User: The target is a bacterial DUF4304 domain-containing protein.

Target sequence: MLERVFQELRAIGMEPRIVDFPGFSISGQAIVLDIDVKHGRFKDKTVTLALSFQEDAYPEYPPHFVHFKSSISTPIATRHSTHDFEGENWSAYSLPPSDFWDGLKSSEKNMRTYYQRHLLRVLARL

Starting antibody Fv, numbered sequentially along each chain: VH: EVQLVESGGGLVQPGGSLRLSCAASGLTFSDYSMRWVRQAPGKGLEWVSLITDEGDTAYADSVKGRFIISRHNSKNILYLQMNSLRAEDTAVYFCARNSDIDALDVWGQGTAVTVSA VL: DIQLTQSPSFLSASVGDRVTITCRASQGINFRRAWYQQKPGRAPKLLIYALSNLQSGVPSRFSGSGSGTVFTLTISSLQPEDFATYYCQQKNNRALTFGQGTKLEIK

Predicted starting complex, target first:
């Protein structure tokens, strides 16, 4: 599952990392991305985020949590929890675009669609 | 504090029409999918309709073709236009915020609709 | 269509008891599962989402679990305010399906 996500993100020009991120999936792993933000409060800055998935859910289901460093707040979701990772405190937000995702054809359920149609919007609203 | 307040319920004859409203406050309304859920007297919960933040809609089979969900984002109002009403549509109608966690995390207190001759 | 069957439909229990309510889906393996509490004359309140996650502000005596087509709500030690009707929910595509409800009453 995470290998498929990794390859899809690489295919759209990103440099994902698979990391140990216990407490958010049975595997205890997540995907970390650095993204240059083009709009909103963080325009022209790089934001680091993590994506975690329910076990064996992707691509039928989108990423379950988006994680940011806790210095970043988002007005579009309530913080689910906090945790320590790589020497910093991080905040988990449940932000699956589930109703959008459920309307997609199977061929459209991929990380390109997730990034373009959902994640860019999240970042613009930070 | 997020609040949802329904209005527009009442008594209507079979075949009639009624429009329900749901006023939302304390949230960025345009960012959320919204749902209608109904509960017939003494019965359980039944999902009725969905409208996404992008305006896509979905309906339960029991209401498809008769009910129209819509939203006015700048006014923070969700609507349910109910046409060709039947006795089995008698229920309390709740609006609810469709949480991004695939659940309904905020509910209104409901508005009662009675369809009888 | 997906149907959810709750067991039991009615439960009588005492304060301090541990209770378990079961929900069985007619088909599908799915983690988009939730539990709600509803008191008479009130709107439902979300307790558990995504199978086992506790909603903010819900007491830790509530827990959810499940695998396959079956999922459960457990209350580890009943309190007087827990006597209510409980509904399970599953989401398939954009549709929500609710169980028929379990009425929990004081013994």
């Amino acid at each position: 599952m995470l290998e498929r996500v990794f390859q899809e993100l690489r295919a759209i020009g990103m440099e994902p990392r698979i990391v140990d991120f216990p407490g958010f999936s049975i595997s205890g792993q997540a995907i970390v991305l650095d993204i240059d933000v083009k709009h909103g409060r963080f325009k022209d800055k790089t934001v680091t985020l993590a994506l975690s998935f329910q076990e064996d859910a992707y691509p039928e289901y989108p990423p379950h949590f988006v994680h940011f460093k806790s210095s970043i707040s988002t007005p579009i979701a309530t913080r689910h929890s906090t945790h320590d990772f790589e020497g910093e405190n991080w905040s988990a937000y449940s932000l699956p675009p589930s109703d959008f995702w459920d309307g997609l054809k199977s061929s459209e359920k991929n990380m390109r669609t997730y990034y373009q149609r959902h994640l860019l919007r999240v970042l613009a609203r930070l | 504090e997020v609040q949802l307040v329904e209005s527009g319920g009442g008594l209507v004859q079979p075949g009639g029409s009624l429009r329900l409203s749901c006023a939302a406050s304390g949230l960025t309304f345009s960012d959320y999918s919204m749902r209608w859920v109904r509960q017939a007297p003494g019965k359980g919960l039944e999902w009725v309709s969905l409208i996404t933040d992008e305006g896509d809609t979905a309906y339960a089979d029991s209401v498809k073709g008769r009910f129209i969900i819509s939203r006015h984002n700048s006014k923070n109002i969700l609507y349910l236009q109910m046409n060709s009403l039947r006795a089995e549509d008698t229920a309390v109608y709740f609006c609810a915020r469709n949480s991004d966690i695939d659940a309904l995390d905020v509910w209104g207190q409901g508005t009662a609709v009675t369809v009888s001759a | 269509d997906i149907q959810l069957t709750q067991s039991p439909s009615f439960l009588s229990a005492s304060v301090g008891d541990r209770v378990t309510i079961t929900c069985r889906a007619s088909q599908g393996i799915n983690f988009r599962r939730a539990w709600y509490q509803q008191k008479p004359g009130r709107a439902p309140k979300l307790l558990i989402y995504a199978l086992s996650n506790l909603q903010s502000g819900v007491p830790s005596r509530f827990s959810g679990s499940g695998s396959g087509t079956v999922f459960t709500l457990t209350i580890s030690s009943l309190q007087p305010e827990d006597f209510a009707t409980y509904y399970c929910q599953q989401k398939n595509n954009r549709a929500l399906t609710f169980g028929q409800g379990t009425k929990l009453e004081i013994k």

Model: All structures and binding effects here are computed predictions, not laboratory measurements.

User: What happens with heavy-chain Asp53Lys/Asn98His and light-chain Arg32His/Ala50Gln?

Model: Asp53 pairs with target Arg121, Asn98 hydrogen-bonds to target Asp99, and Ala50 grazes target His64. Arg32 contacts target Tyr61 and Ser98 and salt-bridges target Asp102. The set is predicted to be harmful, with no reliable pose. Disrupting two charge pairs may be responsible.

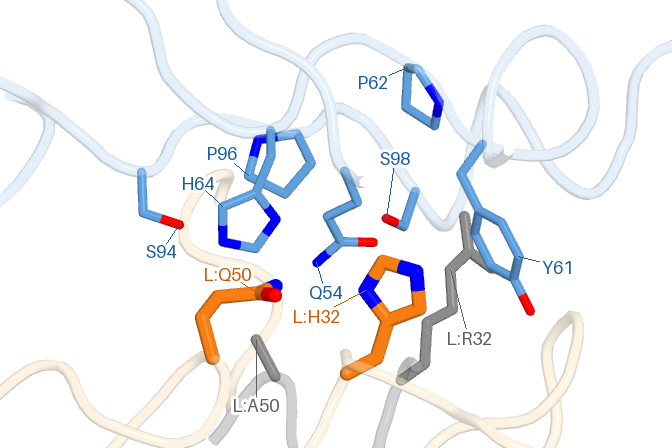
Light-chain Arg32His/Ala50Gln near target Tyr61, His64 and Ser98, with old side chains gray, new ones orange and target residues blue. Throughout, dashed lines are the polar contacts of just the one model drawn; only those that persist from model to model count as bonds in the text.

User: And light-chain Ile29Val/Arg32Lys?

Model: Ile29 brushes target Tyr61, which Arg32 also contacts. This pair is predicted to be harmful, leaving the pose uncertain. Lysine keeps the charge but may not replace arginine's reach and flat guanidinium group.

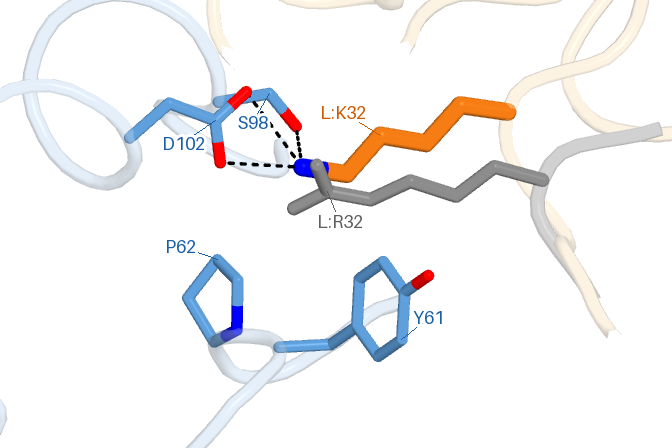
Light-chain Arg32Lys near target Tyr61, Ser98 and Asp102.

User: What about heavy-chain Asp31Tyr/Ile101Tyr?

Model: The old residues only skim target Arg125 and Ser94, respectively. The design is predicted to be helpful and becomes the parent, the baseline for comparison. Tyr31 rests against target Ile76 and Arg125, Tyr101 meets target Ser94, and heavy-chain Asp53 gains a salt bridge to Arg125. The rings probably fill spare space.

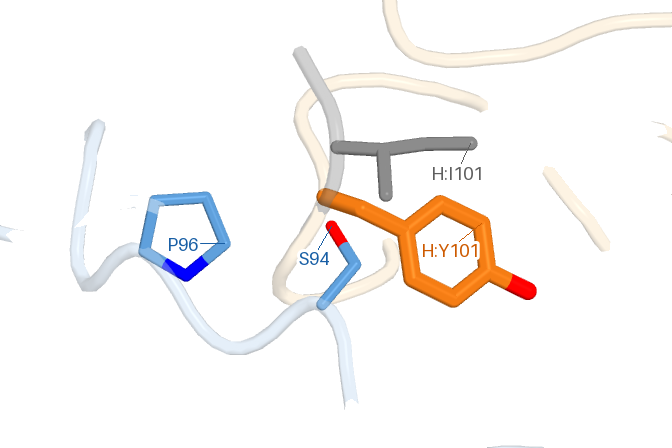
Heavy-chain Ile101Tyr near target Ser94 and Pro96.

User: Next is heavy-chain Tyr31Glu/Asn98Ser/Tyr101Ile with light-chain Arg94Trp.

Model: Besides the tyrosines' packing, this involves Asn98's hydrogen bond to target Asp99 and Arg94's to that residue's backbone. The predicted effect is harmful. Both bonds survive and Trp94 adds packing, but Glu31 and Ile101 make only glancing contact. Heavy-chain Asp53 and Glu54 lose salt bridges to target Arg125 and Arg121, respectively, which may outweigh the gains.

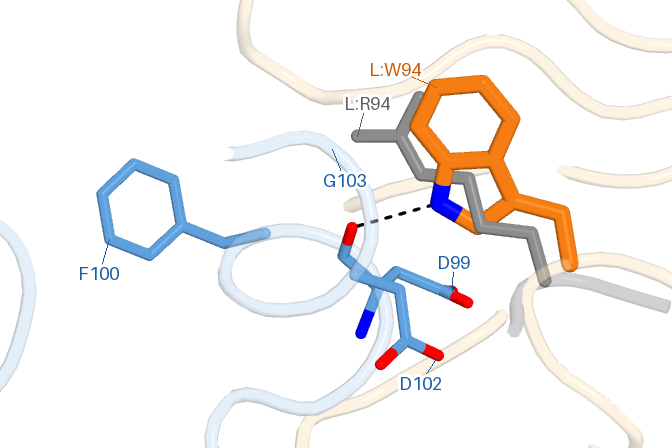
Light-chain Arg94Trp near target Asp99, Asp102 and Gly103.

User: How does light-chain Asn93Gly/Arg94Trp fare?

Model: Asn93 grazes target Asp102, while Arg94 lies against target Asp99 and bonds to its backbone. Together they are predicted to be harmful. Trp94 keeps those contacts and adds target Asp102 and Gly103, so contacts don't explain the decline. Removing a positive charge beside two aspartates might matter.

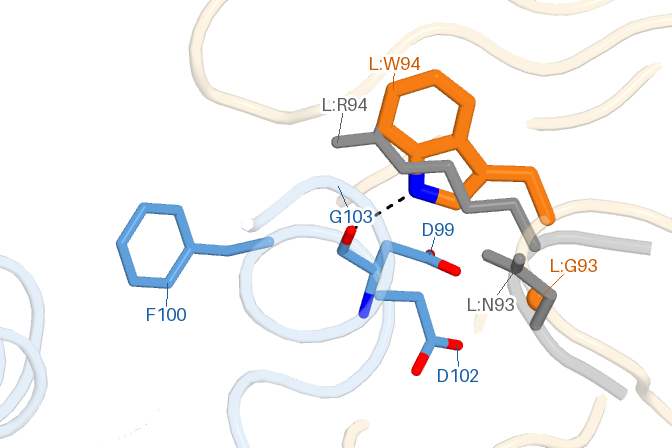
Light-chain Asn93Gly/Arg94Trp near target Asp99, Asp102 and Gly103.

User: And light-chain Ile29Val/Phe31Leu?

Model: Ile29 brushes target Tyr61, and Phe31 leans on target Gln54. The pair is predicted to be harmless, but the parent stays. Leu31 keeps Gln54 and adds packing and a backbone hydrogen bond to Tyr61. Valine's tolerance here suggests that Arg32Lys caused the earlier decline.

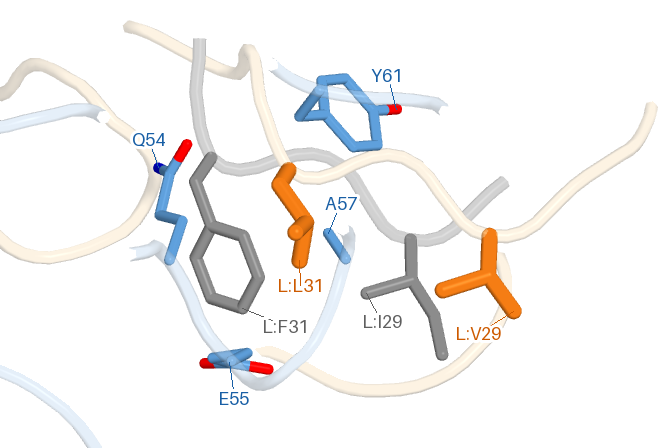
Light-chain Ile29Val/Phe31Leu near target Gln54 and Tyr61.

User: What does light-chain Ser56Leu/Lys91Glu do?

Model: Ser56 skims target Thr78, while Lys91 salt-bridges target Asp99 and Asp102. The design is predicted to be very harmful, and no dependable pose emerges. Glutamate would probably repel both aspartates, though the substitutions aren't separated.

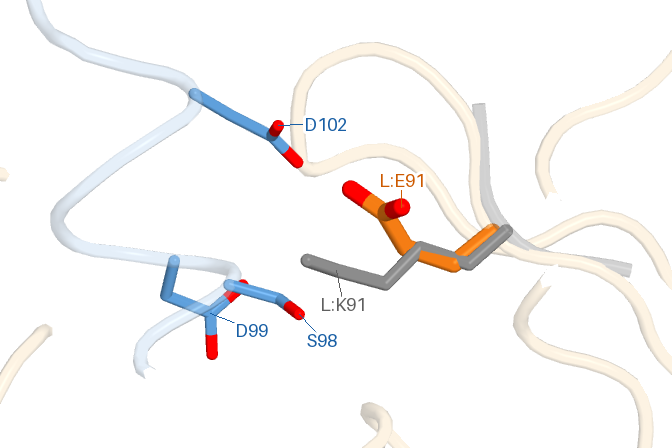
Light-chain Lys91Glu overlaid on the parent's pose, near target Asp99 and Asp102.

User: What about heavy-chain Ser33Lys with light-chain Arg32Tyr?

Model: Ser33 lightly touches target Asp99, and Arg32 engages target Tyr61 and Asp102. These are predicted to be strongly harmful, with the pose unresolved. Tyrosine cannot form the salt bridge, and lysine may crowd the serine's site.

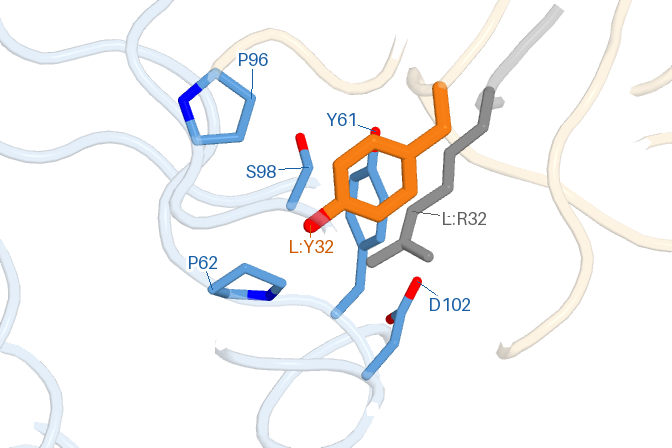
Light-chain Arg32Tyr near target Tyr61 and Asp102.

User: Consider heavy-chain Tyr31Glu/Asn98Gly/Tyr101Ile with light-chain Leu51Val.

Model: The tyrosines cover target Ile76, Arg125 and Ser94, Asn98 bonds to target Asp99, and Leu51 has no stable contact. Overall this is predicted to be harmless, and the parent remains. Glu31 pairs with Arg125 in place of heavy-chain Asp53, while heavy-chain Ser33 takes over bonding to Asp99. These exchanges may compensate, although light-chain Lys91 loses its bridge to target Asp102.

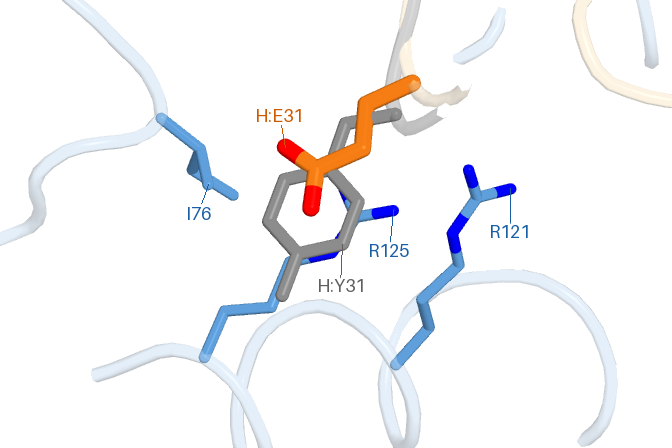
Heavy-chain Tyr31Glu near target Ile76, Arg121 and Arg125.

User: And heavy-chain Arg35Tyr/Tyr101Arg?

Model: Arg35 salt-bridges target Asp99, and Tyr101 sits against target Ser94. The change is predicted to be neutral, so it isn't kept. Tyr35 and heavy-chain Ser33 hydrogen-bond to Asp99, perhaps making up for the lost charge pair, while Arg101 bonds to target Thr78's backbone.

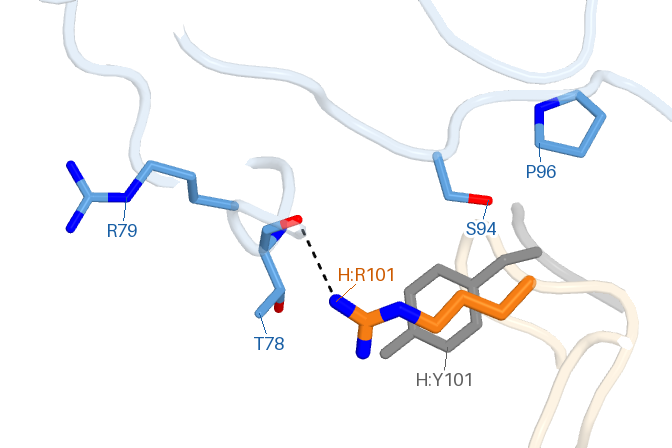
Heavy-chain Tyr101Arg near target Thr78 and Ser94.

User: How about heavy-chain Tyr31Glu/Asp53Glu?

Model: Tyr31 contacts target Ile76 and Arg125, and Asp53 pairs with target Arg121 and Arg125. The prediction is a very harmful change, without a trustworthy pose. Glu31 appeared in a harmless design, so the longer acid at 53 may fit poorly, alone or alongside it.

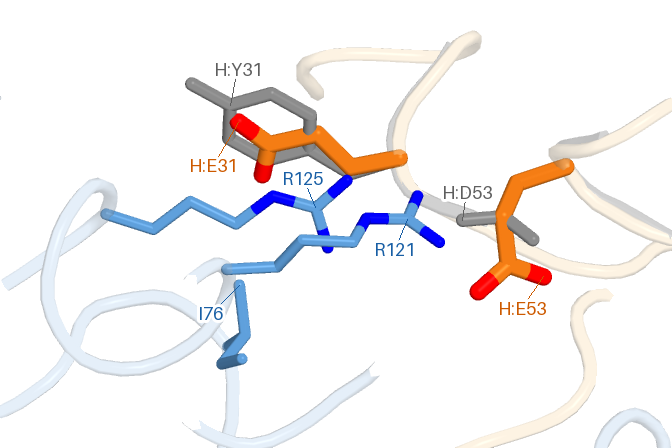
Heavy-chain Tyr31Glu/Asp53Glu overlaid on the parent's pose, near target Ile76, Arg121 and Arg125.

User: What follows from heavy-chain Asn98Ser/Asp100Tyr with light-chain Asn93Gly/Arg94Trp?

Model: Asp100 touches target Leu95, Asn98 and Arg94 bond to target Asp99, and Asn93 grazes target Asp102. This combination is predicted to be helpful and becomes the parent. Tyr100 nestles against target Ile76, Leu95, Pro96 and His118 and hydrogen-bonds to target Arg125, which heavy-chain Asp53 releases. Heavy-chain Ser33 bonds to Asp99, and Trp94 packs as before. The light-chain pair alone was unfavorable, so the heavy-chain pair seems decisive, plausibly through Tyr100 covering a largely nonpolar patch.

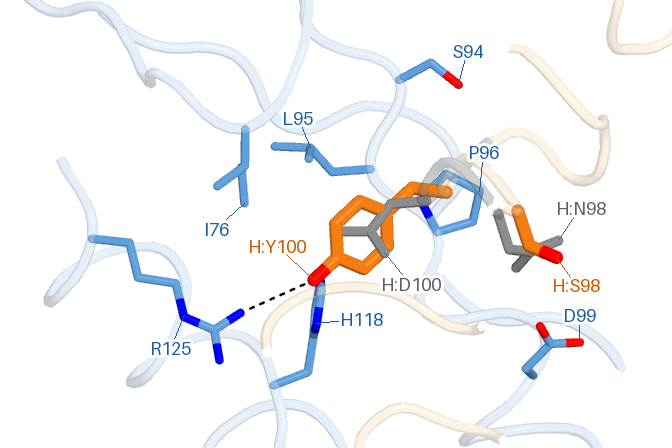
Heavy-chain Asn98Ser/Asp100Tyr near target Ile76, Leu95, Pro96, Asp99, His118 and Arg125.

User: And heavy-chain Ser33Asn/Tyr101Arg?

Model: Ser33 fits against target Asp99 with a hydrogen bond, and Tyr101 contacts target Ser94. The pair is predicted to be severely harmful. Asn33 keeps the bond but loses the packing, and Arg101 only skims target Pro96. Arg101's earlier tolerance casts suspicion on Asn33, though the parent has since changed.

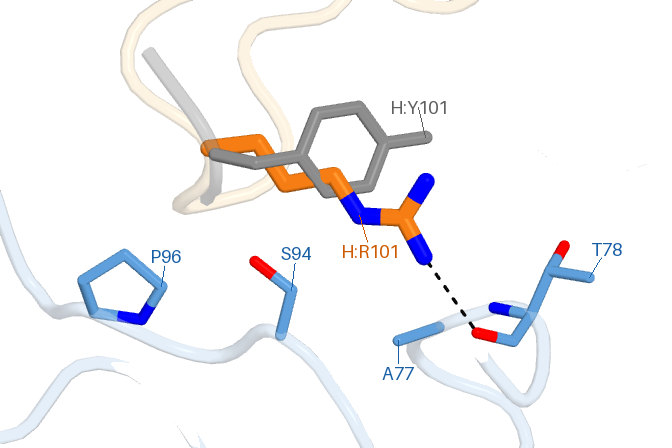
Heavy-chain Tyr101Arg near target Thr78, Ser94 and Pro96.

User: What about heavy-chain Tyr32Phe/Tyr100Leu?

Model: Tyr32 bonds to target Ile76's backbone, and Tyr100 spans the patch from target Ile76 to Arg125. Replacing both is predicted to be harmful. Phe32 makes only faint contact, and Leu100 packs against just target His64 and Pro96. Losing two hydrogen bonds and a broad ring probably explains it.

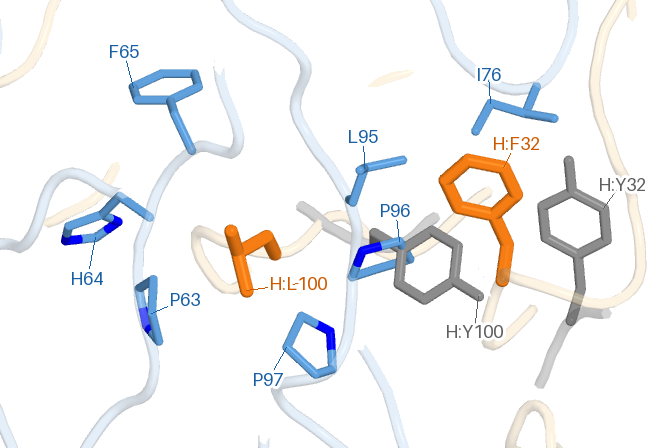
Heavy-chain Tyr32Phe/Tyr100Leu near target His64, Ile76, Leu95 and Pro96.

User: And light-chain Asn30Ser/Gln55His?

Model: Asn30 packs against and hydrogen-bonds to target Tyr61, while Gln55 has no lasting contact. The substitutions are predicted to be helpful and are kept. Ser30 retains only the packing and His55 still makes no steady contact, so the interface offers no clear explanation.

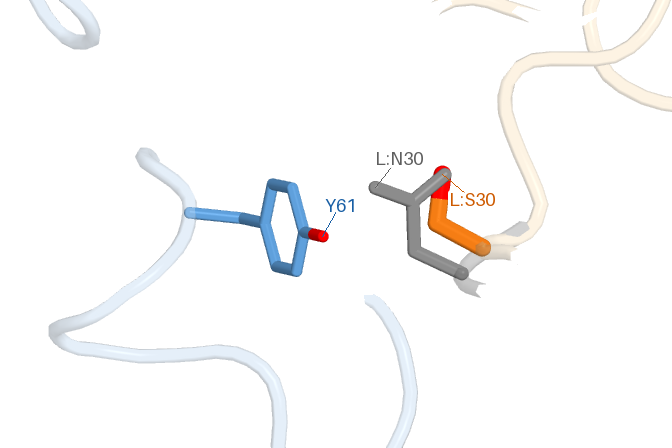
Light-chain Asn30Ser near target Tyr61.

User: Which design is best overall?

Model: That last one, carrying heavy-chain Asp31Tyr/Asn98Ser/Asp100Tyr/Ile101Tyr and light-chain Asn30Ser/Gln55His/Asn93Gly/Arg94Trp. It is predicted to bind far better than the start, with moderate confidence in its interface.

Final sequence: VH: EVQLVESGGGLVQPGGSLRLSCAASGLTFSYYSMRWVRQAPGKGLEWVSLITDEGDTAYADSVKGRFIISRHNSKNILYLQMNSLRAEDTAVYFCARSSYYDALDVWGQGTAVTVSA VL: DIQLTQSPSFLSASVGDRVTITCRASQGISFRRAWYQQKPGRAPKLLIYALSNLHSGVPSRFSGSGSGTVFTLTISSLQPEDFATYYCQQKNGWALTFGQGTKLEIK

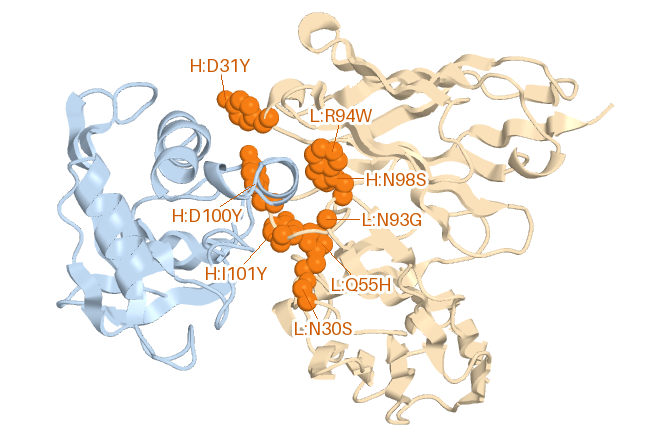
The final complex, with the target pale blue, the binder pale orange and side chains differing from the start as orange spheres.

User: What does this target want from a binder?

Model: The predictions favor positive charges and hydrogen-bond donors around target Asp99 and Asp102, supplied by light-chain Arg32 and Lys91 and heavy-chain Arg35 and a small Ser33. Target Arg117 and Arg121 suit an acidic partner, here heavy-chain Glu54.

They also favor heavy-chain tyrosines: Tyr100 across target Ile76, Leu95, Pro96 and His118, with its hydroxyl reaching target Arg125, and Tyr31, Tyr32 and Tyr101 against target Arg125, Ile76 and Ser94, respectively. Positions 31 and 101 accept alternatives in some combinations, and light-chain 31 accommodates phenylalanine or leucine near target Gln54 and Tyr61.

The predictions argue against reversing light-chain Lys91's charge, replacing light-chain Arg32 or heavy-chain Asp53 even conservatively, enlarging heavy-chain Ser33, or stripping the hydroxyls from heavy-chain Tyr32 and Tyr100. Because substitutions always came in groups, each single-position preference remains an inference.